User: What chemical problem does a nanobody face on this DUF3168 domain-containing protein from Sphingomonadaceae?

Target sequence: MIDPSLPLQAAIFAALRSEGVVNVFATVPAGTALPWTVIGDDQILSAYESAEMYECFADVHVFGKKPQHKEQAALVMTALNAPIVIENFGIVEYGFEESRNVDEKDNQVGHVVMTFRFLVQPL

Starting nanobody: QVQLVESGGGLVQSGDSLRLSCTASGRTISGWFLGWYRQAPGKRRELVADINPDGKPVYADSVKGRFTISRDNTKDTVYLQMNSLKPEDTAVYYCNAIDVSGIPYYWGKGTQVTVSS

Predicted complex (target, then binder):
């Protein structure tokens, strides 16, 4: 049994950077200017025990001065609503699940959370 | 561990060019994501340019057309060619390297660039 979580995070990072998304982090370094794209938590579910498949949900957080966050979110959509390359895993299915705005204390800061689904199988 | 060392900063006149270099030691960075950030006094650290492992660059709007990022993987080095420098380019420039996993960043100590009018 191979855990897809770290390969998935690396694949998301690489896909976002390849599409031109800037300031992609798992943890934002202190003092970094907006915009940010933060790779959030994932959720890994066993999909087919006999086939050793994993259903993965990944959250990506986009922060930016309004409306700059919307521009970055569009790039995230293009990068991740796609069969990204996950080392040692094949993608069986993929897709965008949902997008939602999150209120920030600073009214001028936009924050969007985007969720993507990947059904993967070890190679 | 990776150690990043920047060089090539200095004091120049408006309109001049400089080339910054950043060399990694400890590990090869040939598959890594590399970049240049800058921080002026009293400001947040901002992205200047990124370069992907395949050589595809991204630039901040304020430097497009003037700066060029490049990499030499055989020397574990990333470069920033800065042309048509302006006083607003005055800052400490930091090299950044991120391995293929996207987990934690390595930063250099920075090199000062000062552009006089």
């Amino acid at each position: 049994m191979i855990d897809p979580s770290l390969p998935l995070q690396a694949a998301i990072f690489a896909a976002l950077r390849s599409e031109g998304v800037v300031n992609v982090f798992a943890t934002v370094p202190a003092g970094t200017a907006l915009p940010w794209t933060v790779i959030g938590d994932d959720q890994i579910l066993s999909a087919y025990e006999s086939a050793e498949m994993y259903e993965c949900f990944a959250d990506v957080h986009v922060f930016g001065k309004k409306p700059q966050h919307k521009e970055q979110a569009a790039l995230v959509m293009t990068a991740l609503n796609a069969p990204i390359v996950i080392e040692n895993f094949g993608i069986v299915e993929y897709g965008f699940e949902e997008s939602r705005n999150v209120d920030e204390k600073d009214n001028q800061v936009g924050h969007v959370v985007m969720t993507f689904r990947f059904l993967v199988q070890p190679l | 561990q990776v150690q990043l060392v920047e060089s090539g900063g200095g004091l120049v006149q408006s309109g001049d060019s400089l080339r910054l270099s950043c060399t990694a030691s400890g590990r090869t960075i040939s598959g890594w994501f590399l970049g240049w950030y800058r921080q002026a006094p009293g400001k947040r650290r901002e992205l200047v340019a990124d370069i992907n492992p395949d050589g595809k660059p991204v630039y901040a709007d304020s430097v497009k057309g003037r700066f060029t990022i490049s990499r030499d993987n055989t020397k574990d080095t990333v470069y920033l060619q800065m042309n048509s420098l302006k006083p607003e380019d005055t800052a400490v420039y930091y090299c950044n390297a991120i391995d293929v996993s996207g987990i934690p960043y390595y930063w250099g100590k920075g090199t000062q660039v000062t552009v006089s009018s």

Expert: The site combines a helix and neighbouring loops, where aromatic rings lie close to a charged arginine and exposed backbone. A binder has to cover greasy surface while satisfying the polar groups beside it.

The starting nanobody meets the target's F13, R17, S18, F25 and P29 with its binding loops, the CDRs, while its framework lies along the target loop from V22 to A33. Numbering is sequential along each chain, not by an antibody scheme. All structures and binding effects here are computed, not measured, and reflect how a structure prediction model rates the interface.

User: What does D50Y do in the binder's CDR2?

Expert: It is predicted to diminish binding. D50 forms a salt bridge with the target's R17, and with tyrosine the model finds no reliable pose. Losing the negative charge and adding a bulky ring could both contribute.

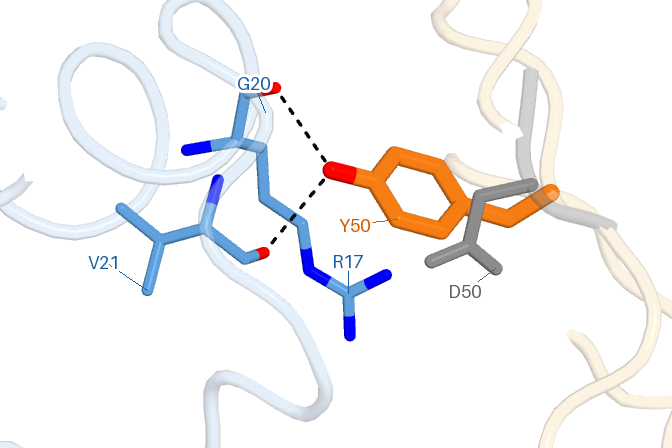
D50Y near target R17, G20 and V21, with the old side chain gray, the new one orange and target residues blue. Only one of the repeated predictions is pictured each time, with dashes for its possible hydrogen bonds; a bond that most other predictions lack is treated as absent in the text.

User: And Y105D, in CDR3?

Expert: This candidate is less likely to bind, by the model. Y105 rests against target F25 and P29, whereas the aspartate version cannot be placed with confidence. A small charged group probably makes a poor cover for that nonpolar patch.

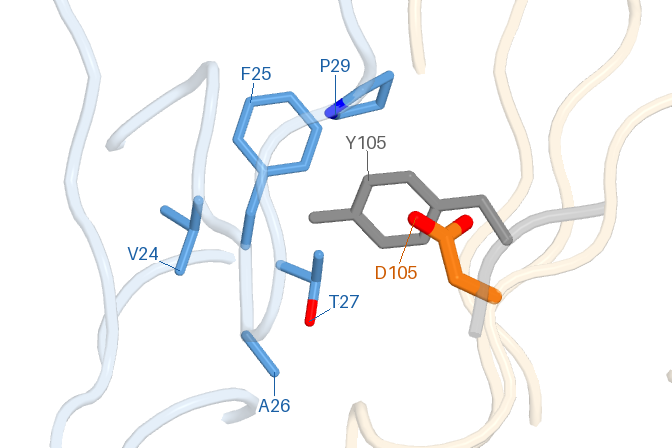
Y105D beside target F25, A26, T27 and P29.

User: How does N52Y fare in CDR2?

Expert: The predicted effect is strongly negative. N52 lies against target R17 and hydrogen bonds to its backbone. Tyrosine leaves the pose uncertain, plausibly because its long ring cannot put a polar group where the compact amide does.

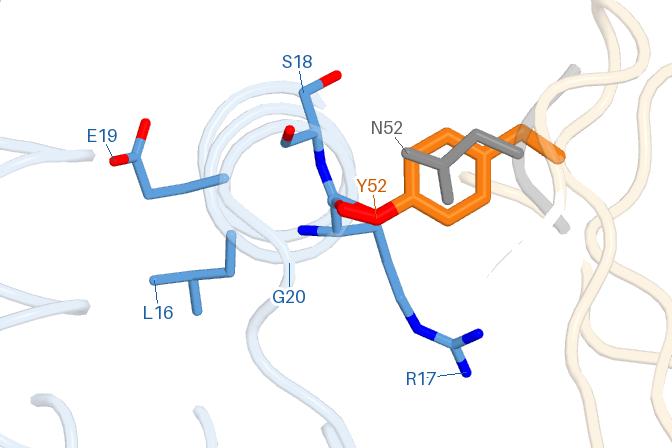
N52Y with the target stretch from L16 to G20.

User: What about D50E, which keeps the charge?

Expert: The modelled interface deteriorates. No dependable pose remains to show a salt bridge with target R17. Glutamate is just one carbon longer, so this result and D50Y suggest that the position needs aspartate's short reach, and that charge alone is insufficient.

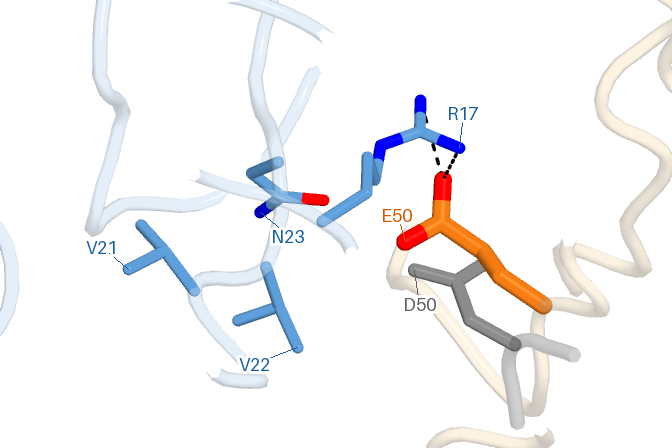
D50E near target R17, V21, V22 and N23.

User: Suppose I51M in CDR2 comes with D99G in CDR3?

Expert: Predicted binding is about unchanged. Before and after, position 51 only grazes target R17, and position 99 target F13. The binder's S101 gains a backbone hydrogen bond to target Q9 and contact with A10, without a net benefit. The starting sequence remains the working design.

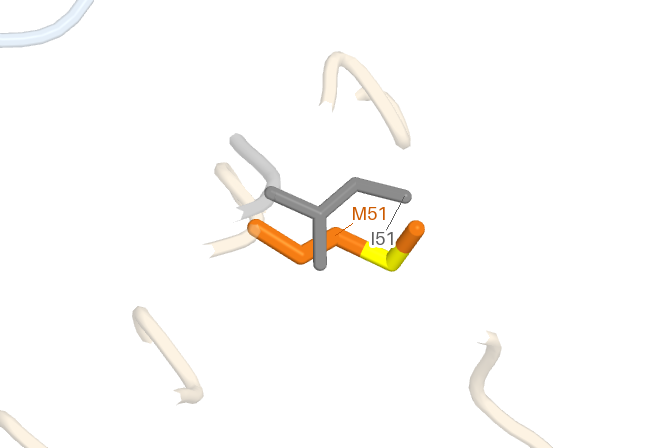
I51M, with no target residue near enough to draw.

User: And I51T alone?

Expert: The model makes this candidate less likely to bind, and gives it no trustworthy pose. The marginal contact of I51 with target R17 does not explain that. Perhaps threonine alters how CDR2 is supported.

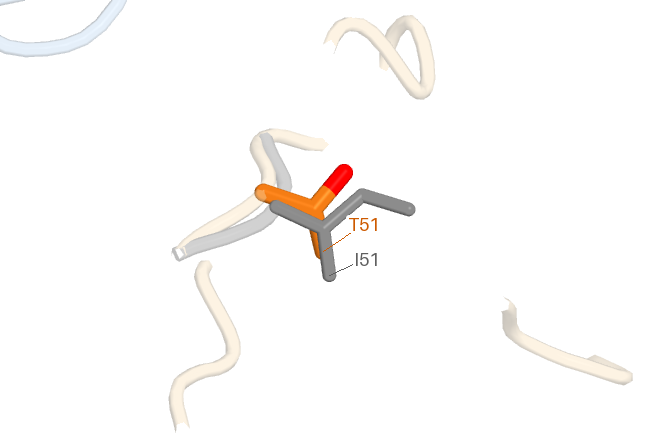
I51T, with no target residue in drawing range.

User: What happens with V100L in CDR3?

Expert: The predicted effect is negative. V100 only brushes target A10 and F13, and leucine leaves the docking unresolved. Its different shape may disturb the loop, but the contacts offer no clear cause.

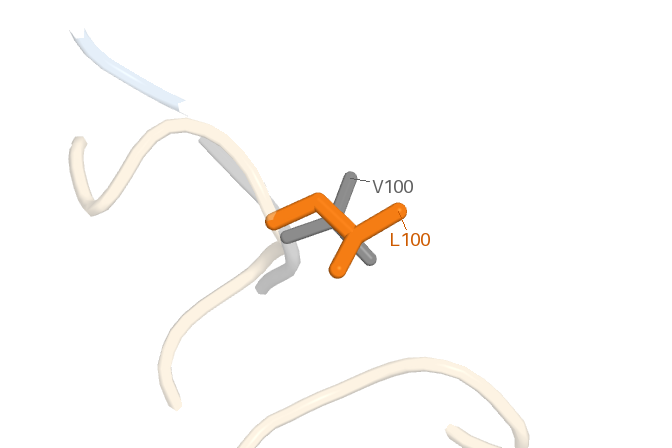
V100L, with no target residue close enough to show.

User: What does Y105I do?

Expert: It is predicted to boost binding greatly, and this candidate becomes the working design. Isoleucine covers the same target residues as tyrosine, F25 and P29. With the partners unchanged, the likely explanation is that a compact, wholly nonpolar side chain fits them better.

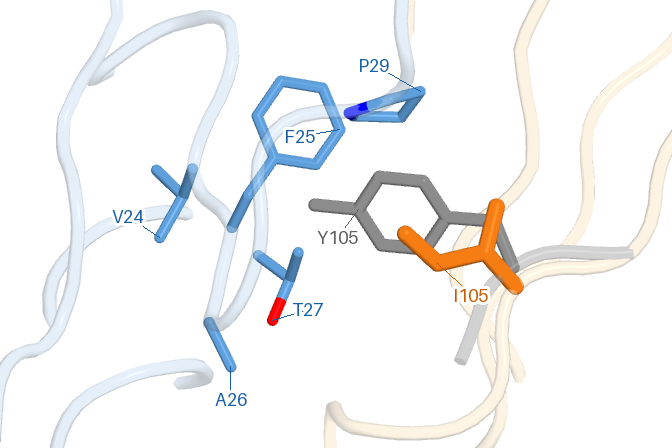
Y105I beside target F25, A26, T27 and P29.

User: On that background, how about S101M in CDR3?

Expert: The predicted effect is neutral, so serine stays. S101 hardly reaches target Q9 and A10, while methionine settles against L6 and A10. The added contact may only repay the cost of ordering a flexible side chain.

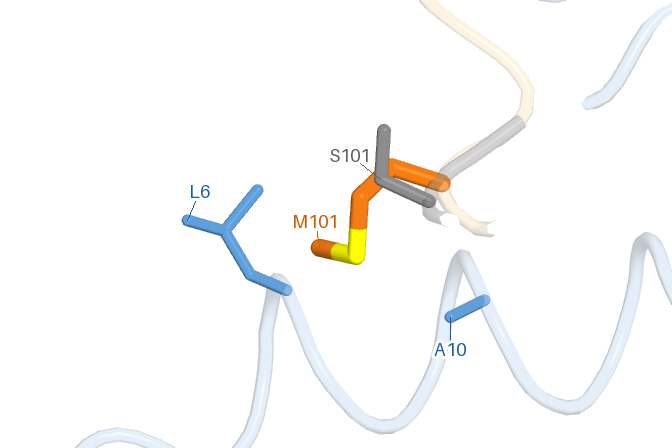
S101M with target L6 and A10.

User: And I98K, in the same loop?

Expert: The modelled interface deteriorates sharply. I98 sits against target F13, and lysine yields no convincing complex. Burying a charge at that ring is probably costly, and the target's nearby R17 may repel it.

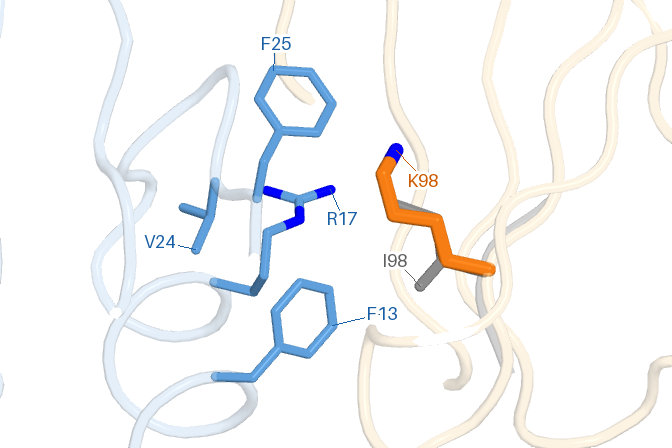
I98K among target F13, R17, V24 and F25.

User: What comes of V58L in CDR2?

Expert: The modelled interface improves, and the edit joins the working design. Going into this edit, V58 contacts target G20; leucine instead meets V22, which the binder's L47 stops touching. Binder I98 also gains target F25, and S101 gains a backbone hydrogen bond to target Q9. The benefit may come from leucine's longer nonpolar reach or from these wider adjustments.

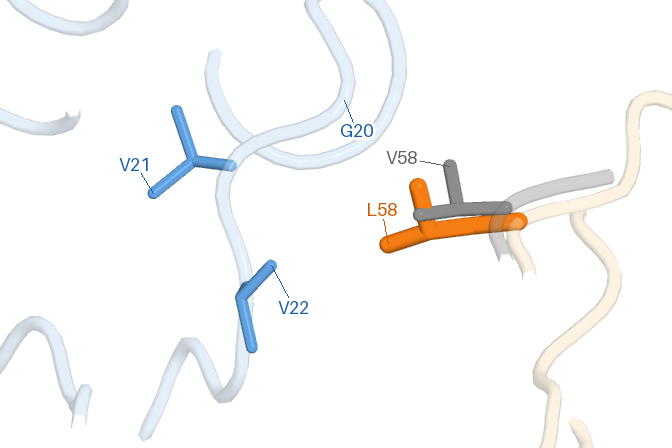
V58L beside target G20, V21 and V22.

User: What if F33Y in CDR1 is paired with I51S?

Expert: The candidate is about as likely to bind, by the model, and is not kept. Y33 retains the ring's contacts with target F13, A14 and R17, and S51 stays at the fringe of R17. The hydrogen bonds from binder K56 to target S18 and from binder S101 to target Q9 disappear, with no evident net cost.

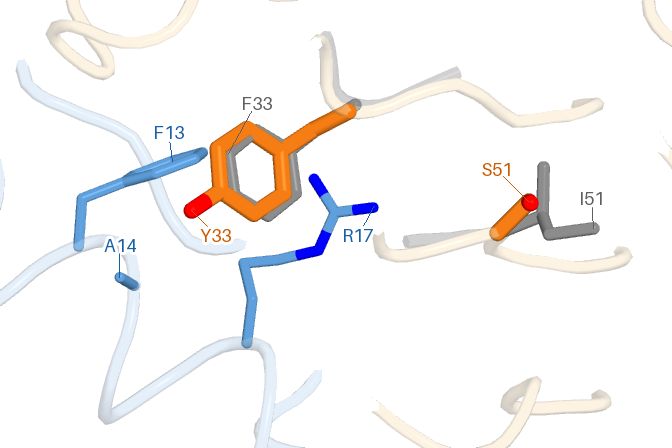
F33Y and I51S with target F13, A14 and R17.

User: How does K56L do in CDR2?

Expert: It is predicted to diminish binding severely. K56 hydrogen bonds to the backbone of target S18. Leucine still touches S18, but its side chain cannot donate that bond, which suggests that this helix end prefers a polar or positive partner.

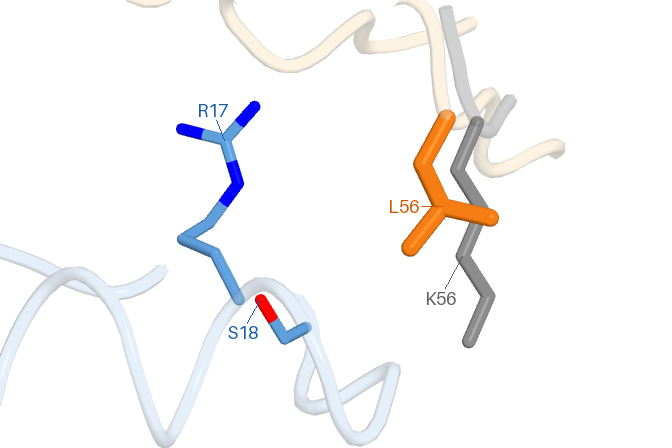
K56L near target R17 and S18.

User: And K56Y?

Expert: The predicted effect is again strongly negative, this time without a credible pose. Tyrosine can donate a hydrogen bond, but its rigid, neutral ring apparently cannot replace the flexible, charged lysine at target S18.

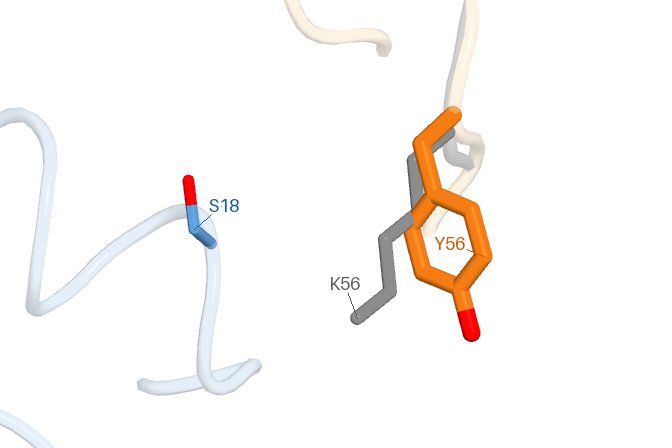
K56Y next to target S18.

User: What about V100G?

Expert: The modelled interface holds steady, and valine stays. Either residue makes only glancing contact with target A10 and F13. Taken with V100L, this suggests that the position tolerates losing bulk better than gaining it.

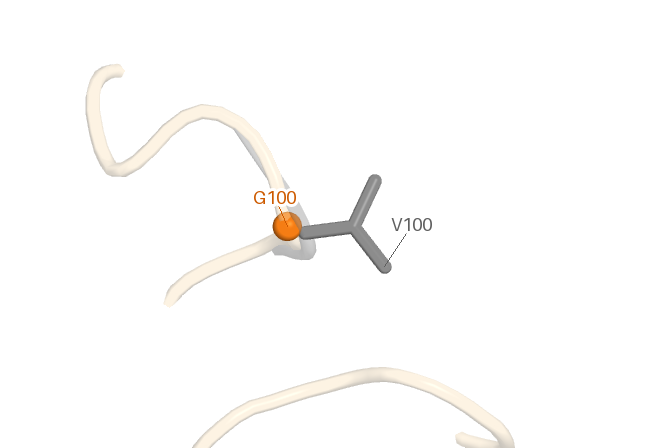
V100G, with no target residue near enough to appear.

User: What happens when F33Y comes with I103L in CDR3?

Expert: This candidate is more likely to bind, by the model, and both edits enter the working design. Where I103 meets target Q9, L103 also reaches F13 and A26. Y33 keeps target F13 and R17 but loses A14. Binder N52 loses its packing against target R17, and S101 its bond to target Q9. Leucine's broader nonpolar coverage is a plausible cause, but neither edit is tested alone.

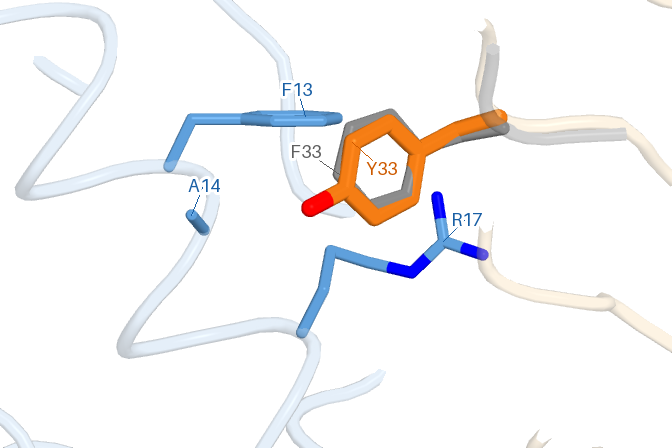
F33Y with target F13, A14 and R17.

User: And I105L?

Expert: The modelled interface deteriorates. Leucine still lies against target F25 and P29, but binder I98 loses its contact with F25. The two side chains are isomers, so branching probably governs the fit around that ring.

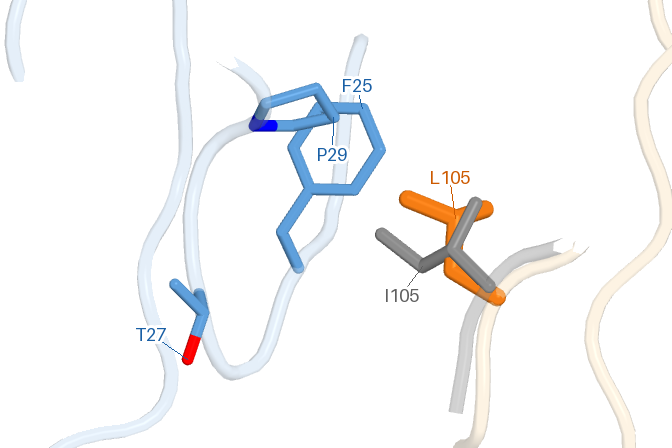
I105L beside target F25, T27 and P29.

User: How does K56V fare together with G102Y in CDR3?

Expert: The pair is predicted to diminish binding greatly. Y102 leans on target L6, where glycine scarcely reaches L6 or Q9. V56 gives up the bond to target S18 and finds no stable contact. Binder N52 also loses a hydrogen bond to target R17, and I98 loses target F25. The other lysine replacements make K56V the likelier cause, though G102Y may contribute.

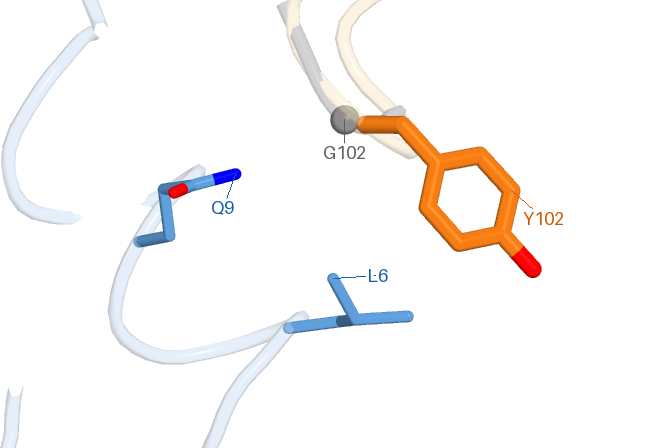
G102Y near target L6 and Q9.

User: And K56V with Y33T?

Expert: By the model, this candidate is far less likely to bind. T33 keeps target F13 but no longer reaches R17, and V56 again lacks a lasting contact. Binder N52 loses a hydrogen bond to target R17 and L103 loses target F13, although S101 regains its bond to target Q9. Both edits plausibly loosen the hold on the helix, and their shares cannot be separated.

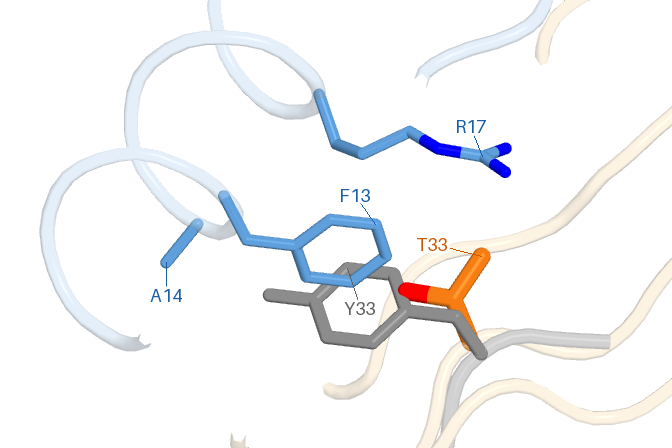
Y33T with target F13, A14 and R17.

User: Which design comes out best overall?

Expert: The one carrying F33Y, V58L, I103L and Y105I. It has a confidently modelled interface and is predicted to be far more likely to bind than the start.

Its sequence: QVQLVESGGGLVQSGDSLRLSCTASGRTISGWYLGWYRQAPGKRRELVADINPDGKPLYADSVKGRFTISRDNTKDTVYLQMNSLKPEDTAVYYCNAIDVSGLPIYWGKGTQVTVSS

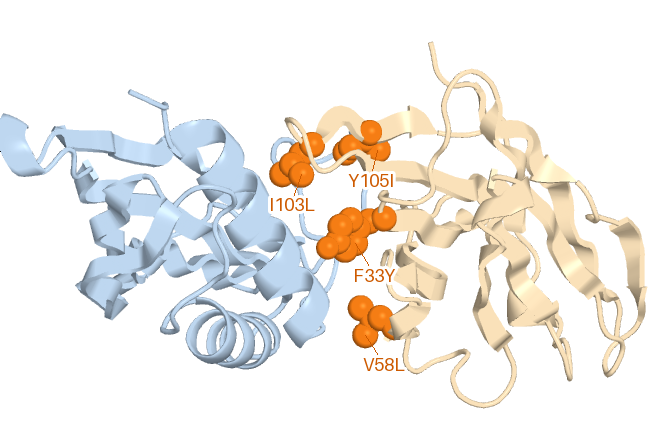
The whole final complex, with the target pale blue, the binder pale orange and side chains that differ from the start as orange spheres.

User: So what does this target want from a binder?

Expert: The predictions favor well-fitted nonpolar side chains on its hydrophobic surface: binder I105 on target F25 and P29, I98 and L103 around target F13, and L58 on target G20 and V22. An aromatic ring at binder position 33 spans target F13 and R17.

Around target R17 and S18, they favor a specific polar set from the binder: a short acid at 50, a small amide at 52 and lysine at 56. Framework residues Y37, R44, R45 and W107 hold the target loop, though no edit tests them.

The predictions argue against charges at binder positions 98 and 105, longer side chains at 50 and 52, and nonpolar or aromatic replacements at 56. Extra contact at 101 brings no predicted gain, and even a conservative swap such as D50E or I105L can lower predicted binding.